# An antibody interface with 6-carboxy-5,6,7,8-tetrahydropterin synthase

The surface covered by this antibody Fv, on bacterial 6-carboxy-5,6,7,8-tetrahydropterin synthase, comprised a long loop, the helices around it and a neighbouring stretch of strand. Binding was never measured, and all structures and outcomes here came from computational prediction.

Target sequence: MFRVTVTKSFSAAHALKIGGKCEDLHGHNFKVDVTVEGRKLSPEGLLIDFRDLKKWTVEVLDELDHKYLNELAPFSGDCATSERVARFIFESLAARMKGHAARIAEVTVWESDNARVSYTGETR

Starting design: VH: EVKLEESGGGLVQPGRSMKLSCVASGFIISLYAMNWVRQSPEKGLEWIAQITASFLGAETYYSDSVKGRFTISRDDSKSSVYLQMKNLRSEDMGIYYCTWGGSPFKNWGQGTSVTVSS VL: DVVMTQTPLSLPVSLGDQASISCRSSQSLQLAKGLNLLHWYLQKPGQSPKLLIHRASNRESGVPDRFSGSGSGTDFTLKISRVEAEDLGVYFCSQSLHKPPTFGGGTKLELK

Modelled complex:
Amino acid sequence: MFRVTVTKSFSAAHALKIGGKCEDLHGHNFKVDVTVEGRKLSPEGLLIDFRDLKKWTVEVLDELDHKYLNELAPFSGDCATSERVARFIFESLAARMKGHAARIAEVTVWESDNARVSYTGETR
Amino acid sequence: EVKLEESGGGLVQPGRSMKLSCVASGFIISLYAMNWVRQSPEKGLEWIAQITASFLGAETYYSDSVKGRFTISRDDSKSSVYLQMKNLRSEDMGIYYCTWGGSPFKNWGQGTSVTVSS
Amino acid sequence: DVVMTQTPLSLPVSLGDQASISCRSSQSLQLAKGLNLLHWYLQKPGQSPKLLIHRASNRESGVPDRFSGSGSGTDFTLKISRVEAEDLGVYFCSQSLHKPPTFGGGTKLELK
């Protein structure tokens, strides 16, 4: 099983849930690791074209960059927690990779050097 | 280009049921929350229901005025959102809009008219 | 529910006039300093509402500079510096801080 990881960043603000409400506003430079996996290489010996993965990752992150996340359509009705941000990035990339031999394996979102959330996908 | 098209409105008697549909195009509907907002001369614009993105569990929320009578649902394979309205009342009369997102409501359909007449 | 009160209900103007519309909320709409979850929509005749300004003062893409929003807390204002024919219609404010989201009753901008 091969794994390829790209790392990109975006800056955004979000409000976190306190007592059932999104009350505290936080701004972060989010670091995002996107990992793709698969067993089969192309004739060129690549799991995936690194340039394509970077491009798709940037396209997804551009939806979030320099935004107030809680008001964005993916997060409407609830708080844009780092967990939900990681899920959105994962599902957006999975949709872009439909039909590809490799699949998205993991998205990690870092709120700081010392705090991260990872999402590996699941049924539902 | 994002497009939303509502359908299913019309004339209905009090106490009866009606189902509205909203077909979306230009985006992957499963990644986004969807809403119904209605507009009447008496109450103006009123948020009615929301269903959250499918990846967040497609949770449903309702205004108190319709809770227990209306059900919002989604079918992502058909790029559609529905509003099942039961036990309709005269105060439910109005134009019903499907919206993309939750707040602020950035994209709106053209609306479908619901007339409740005894 | 948060009550949104708009004044005036009807605003007759001549083309080229400045127009000013007030929106007041029954509770503060301030989430943080400089961040107020108050939005403005324009509904032209025969059309659905269209988002004009979000978070009190931020114009949506394609909205002319003649539109400006201001205010904080419970008091907000939408100004149009020079009214054009395409600006006629009904303006609504709304809030998104408190559940459920609620709308003002509207202000009809119309020709004298």

HC and LC mark the binder's heavy and light chains, and residues without a chain label belong to the target. Numbering runs sequentially along each chain and follows no antibody scheme. Each variant was built on the running best, initially the starting design, and compared with it.

## The heavy chain along the target loop and helices

The first variant combined HC Y to F at position 32, HC G to R at position 101 and LC L to I at position 31. HC Y32 had hydrogen-bonded to E63 and packed against A73 and P74, HC G101 had grazed A73, and LC L31 had rested on Y68. Predicted binding was greatly reduced, and no reliable complex emerged. Losing the tyrosine hydroxyl may have mattered, but the three mutations could not be separated.

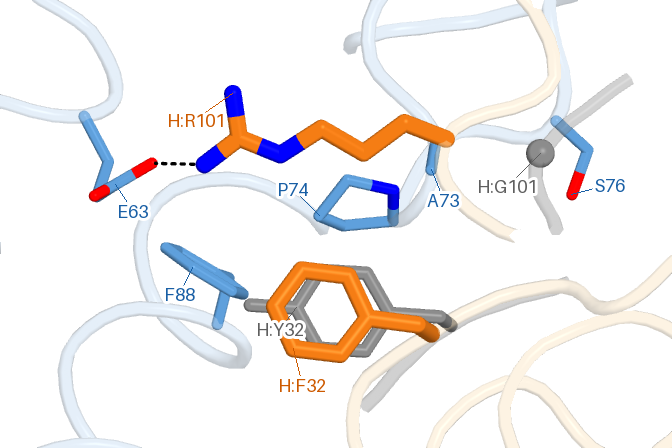
HC Y to F at position 32 and G to R at position 101 near E63, A73 and P74, with old side chains gray, new ones orange and target residues blue. These views use one predicted model apiece and draw its polar contacts as dashes; the text follows the consensus of the predictions, so the two can differ.

Next came three HC mutations: L to P at position 56, G to K at position 101 and S to Y at position 103. The leucine had packed against R84, while the glycine had brushed A73 and the serine E71 and S76. This variant came out far behind in the prediction, with no dependable placement on the target. Proline's rigidity or the added bulk in CDR-H3 could have been responsible.

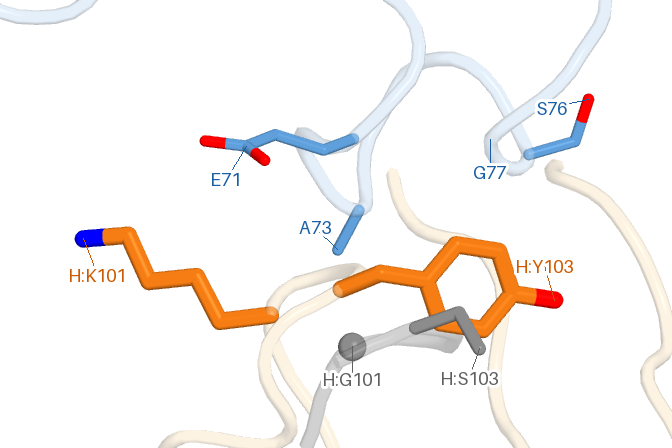
HC S to Y at position 103 and G to K at position 101, with E71, A73, S76 and G77.

In CDR-H2, HC F to W at position 55 replaced a residue that had packed against P74, R87 and F88 and made a backbone hydrogen bond to R87. Predicted binding was improved, and the variant became the running best. Tryptophan kept those packing partners and added F75, R84 and E91. Its broader ring probably covered more of the patch between loop and helix, where aromatic rings and the carbon stems of charged side chains offered nonpolar surface.

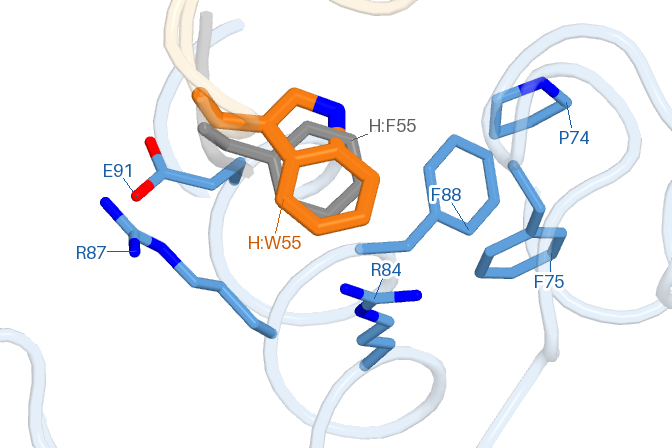
HC F to W at position 55 among P74, F75, R84, R87, F88 and E91.

HC G to D at position 101 put an acid where glycine had only grazed A73. Predicted binding was essentially unchanged, so glycine stayed. Aspartate made just glancing contact with E71 and A73, suggesting room for a short side chain but little to gain from it.

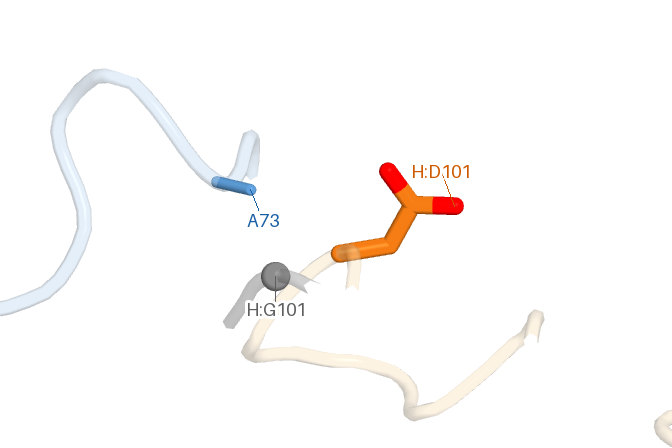
HC G to D at position 101 beside A73.

## CDR-H1 and its neighbours

One variant joined HC L to Y at position 31 and A to P at position 53 with LC A to T at position 32 and L to R at position 35. HC L31 had packed against E91 and S92, and HC A53 had skimmed P74 and S76. LC A32 had lightly touched L25, on which LC L35 rested. The variant scored far below the running best and gave no trustworthy structure from which to assign a cause.

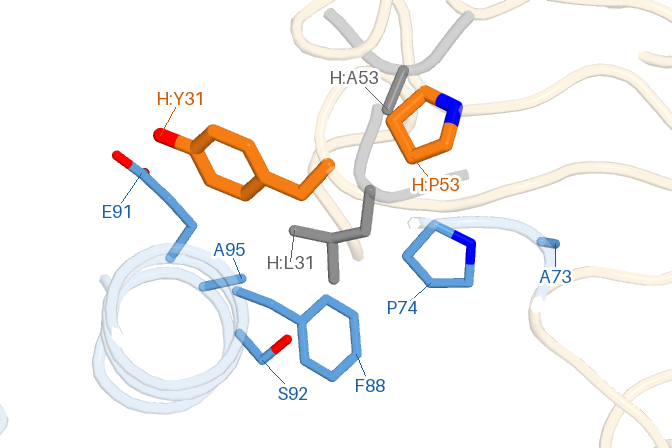
HC L to Y at position 31 and A to P at position 53, with A73, P74, F88, E91 and S92.

HC L to Y at position 31 was then tested alone, again replacing the leucine against E91 and S92. Predicted binding was sharply reduced, and the complex could not be modelled with confidence. This mutation was therefore enough to account for the preceding result. The long, rigid ring may not have fitted against the helix.

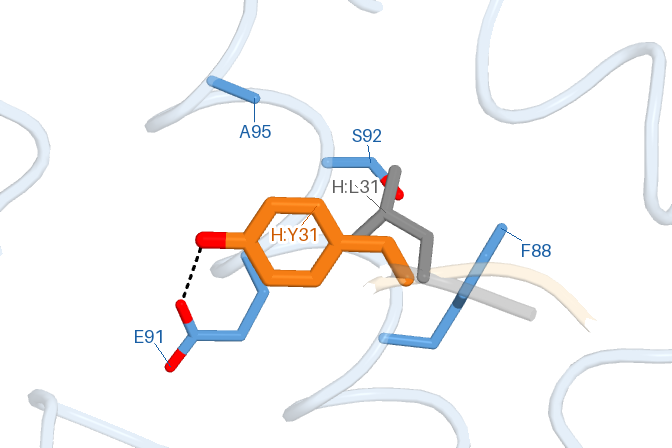
HC L to Y at position 31 facing F88, E91, S92 and A95.

HC Y to E at position 32 exchanged the tyrosine that bonded to E63 and lay against A73 and P74. In the prediction it fell far behind, without a credible binding arrangement. Glutamate presumably gave up the ring's packing while placing a negative charge near E63.

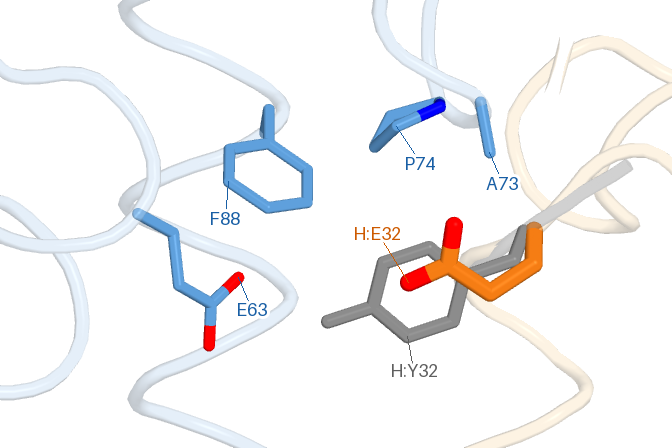
HC Y to E at position 32 near E63, A73, P74 and F88.

## The light chain and the centre of the interface

HC A to G at position 33 was paired with LC L to R at position 97. The alanine had shared a backbone hydrogen bond with A73 and packed against S76, whereas the leucine had lacked a consistent target contact. The pair came out ahead in the prediction and was carried forward. HC G33 kept the backbone bond but lost the S76 packing. LC R97 packed against E23 and formed a salt bridge with it, and LC L31 also reached E23. The new charge pair was a plausible explanation, although neither mutation was tested alone.

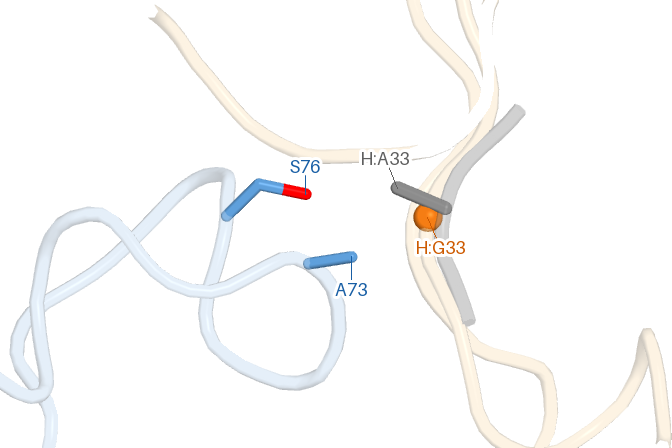
HC A to G at position 33 beside A73 and S76.

The following variant carried HC S to G at position 103, LC L to M at position 35 and LC H to Q at position 98. The serine had brushed E71, the leucine had packed against L25, and the histidine had held no lasting contact. It scored above the running best and replaced it. LC M35 spanned L25 and Y68, and LC Q98 hydrogen-bonded to K21. HC G103 still only brushed E71, but its neighbour HC G102 gained a backbone-to-backbone hydrogen bond with that residue. Methionine's reach, the new polar contact and a more pliable CDR-H3 could each have contributed.

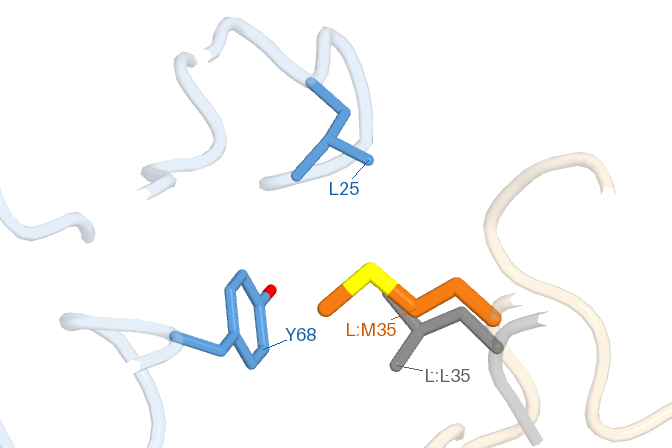
LC L to M at position 35 with L25 and Y68.

Another set changed residues that had no persistent target contact: HC K to P at position 106, and LC L to V at position 29, A to V at position 56 and P to V at position 101. Predicted binding was improved, and all four were kept. None of the new residues engaged the target steadily either. Elsewhere, HC Q50 shifted its hydrogen bond with S76 onto that residue's backbone, and LC K99 lost one to the backbone of G77. These contacts did not explain the gain, which may have reflected altered loop shape.

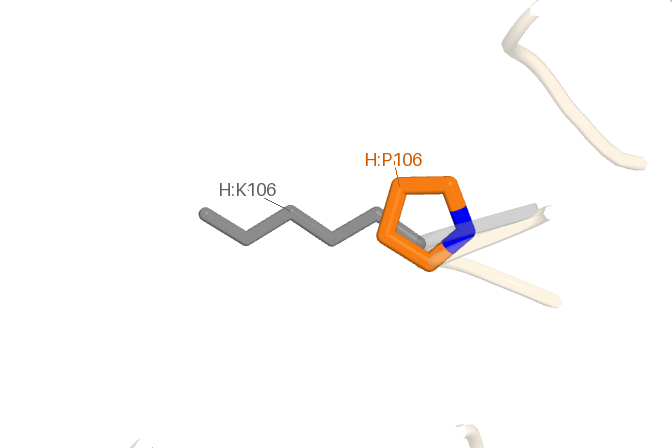
HC K to P at position 106, with no target residue close enough to be drawn.

## The heavy-chain loops and CDR-L1

HC G to L at position 102 altered the CDR-H3 residue whose backbone bonded to that of E71. The variant scored far below the running best, leaving no convincing model of the complex. Such a close approach between backbones probably left no room for leucine, or required angles that glycine adopts more easily.

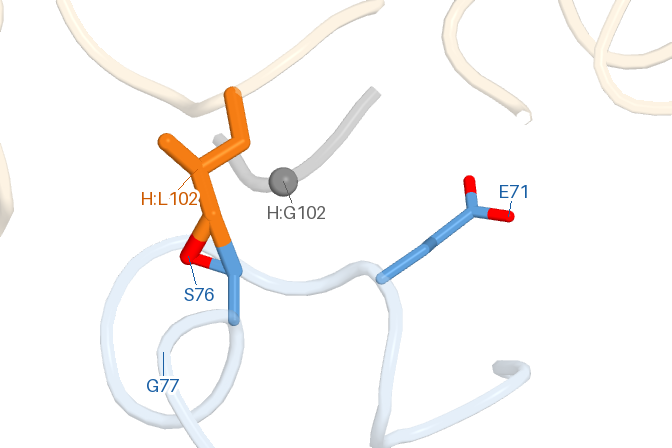
HC G to L at position 102 near E71, S76 and G77.

HC L to F at position 56 and G to R at position 103 were combined with LC L to F at position 37. The old residues had, respectively, packed against R84, grazed E71 and packed against Y68. Predicted binding stayed about level, and the running best was retained. HC F56 touched F75 and D78 as well as R84, HC R103 made a backbone hydrogen bond with E71, and LC F37 remained on Y68. LC H54 gained a hydrogen bond to E71, while HC P104 lost its packing there. Gains and losses may have cancelled, and additional contacts did not ensure a better prediction.

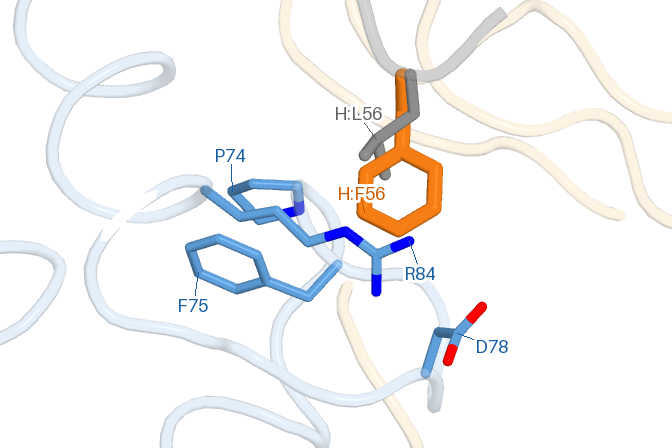
HC L to F at position 56 with P74, F75, D78 and R84.

HC S to R at position 54 and LC Q to L at position 30 replaced two residues without stable target contacts. The prediction was much the same, and neither was adopted. Both replacements also failed to engage the target consistently, probably because they faced away from it.

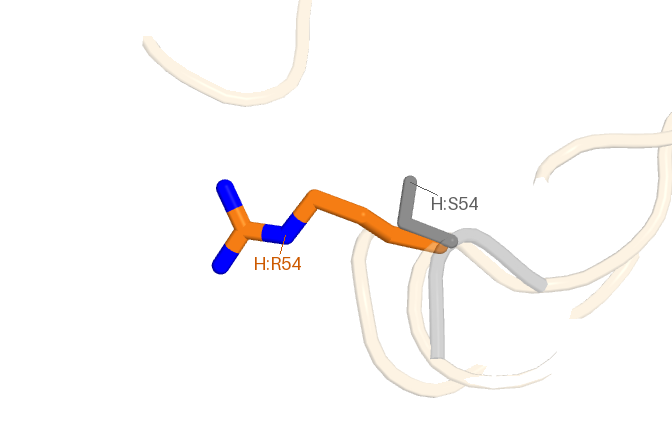
HC S to R at position 54, with no target residue within drawing range.

HC Y to W at position 32 came with LC A to G at position 32. In the running best, the tyrosine bonded to E63 and packed against A73, P74 and F88, while the alanine packed against L25. Predicted binding was reduced, so both were discarded. Tryptophan kept A73 and P74 but lost E63 and F88, glycine only skimmed L25, and HC W55 lost E91. New contacts from HC L31 to F88, HC G33 to S76 and LC L31 to L25 evidently did not compensate. Either mutation could have been responsible, though every replacement of HC Y32 had removed its hydroxyl and accompanied a poorer prediction.

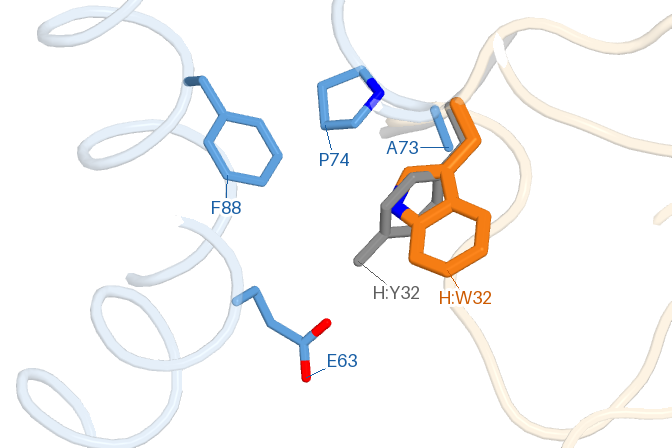
HC Y to W at position 32 with E63, A73, P74 and F88.

## The whole interface

The best design overall was the one formed by adding HC P106 and LC V29, V56 and V101 to the earlier HC G33, W55 and G103 and LC M35, R97 and Q98. It came out far ahead of the start in the prediction, with a confidently modelled interface.

Best design: VH: EVKLEESGGGLVQPGRSMKLSCVASGFIISLYGMNWVRQSPEKGLEWIAQITASWLGAETYYSDSVKGRFTISRDDSKSSVYLQMKNLRSEDMGIYYCTWGGGPFPNWGQGTSVTVSS VL: DVVMTQTPLSLPVSLGDQASISCRSSQSVQLAKGMNLLHWYLQKPGQSPKLLIHRVSNRESGVPDRFSGSGSGTDFTLKISRVEAEDLGVYFCSQSRQKPVTFGGGTKLELK

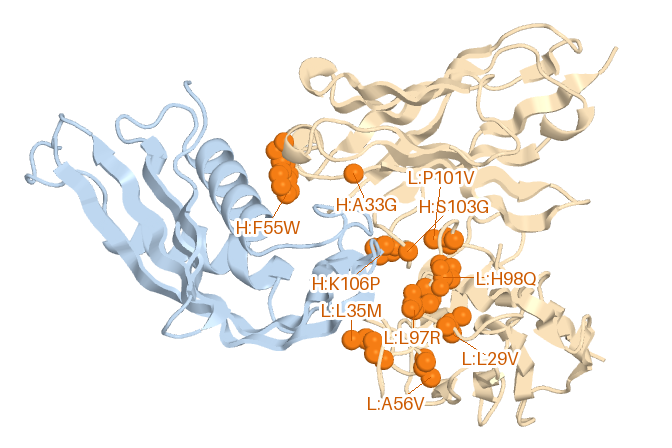
The whole final complex, with the target pale blue, the binder pale orange and side chains that differ from the start as orange spheres.

On the heavy chain, the predictions favored a broad aromatic, HC W55, over P74, F75 and the helix bearing R87 and F88. They also favored keeping HC Y32, with its hydroxyl for E63 and its ring for A73 and P74, and an aliphatic HC L31 against E91 and S92. Small residues suited the backbone hydrogen bonds to the target loop, from HC G33 to A73 and from HC G102 to E71.

On the light chain, the favored design placed positive charges opposite acids, LC R97 at E23 and LC R55 at E71, and nonpolar residues at LC positions 31, 32, 35 and 37 over L25 and Y68. These preferences were less certain, because no light-chain mutation was tested alone. The substitutions that the predictions most clearly argued for avoiding were all in HC: tyrosine at position 31, glutamate at position 32 and leucine at position 102.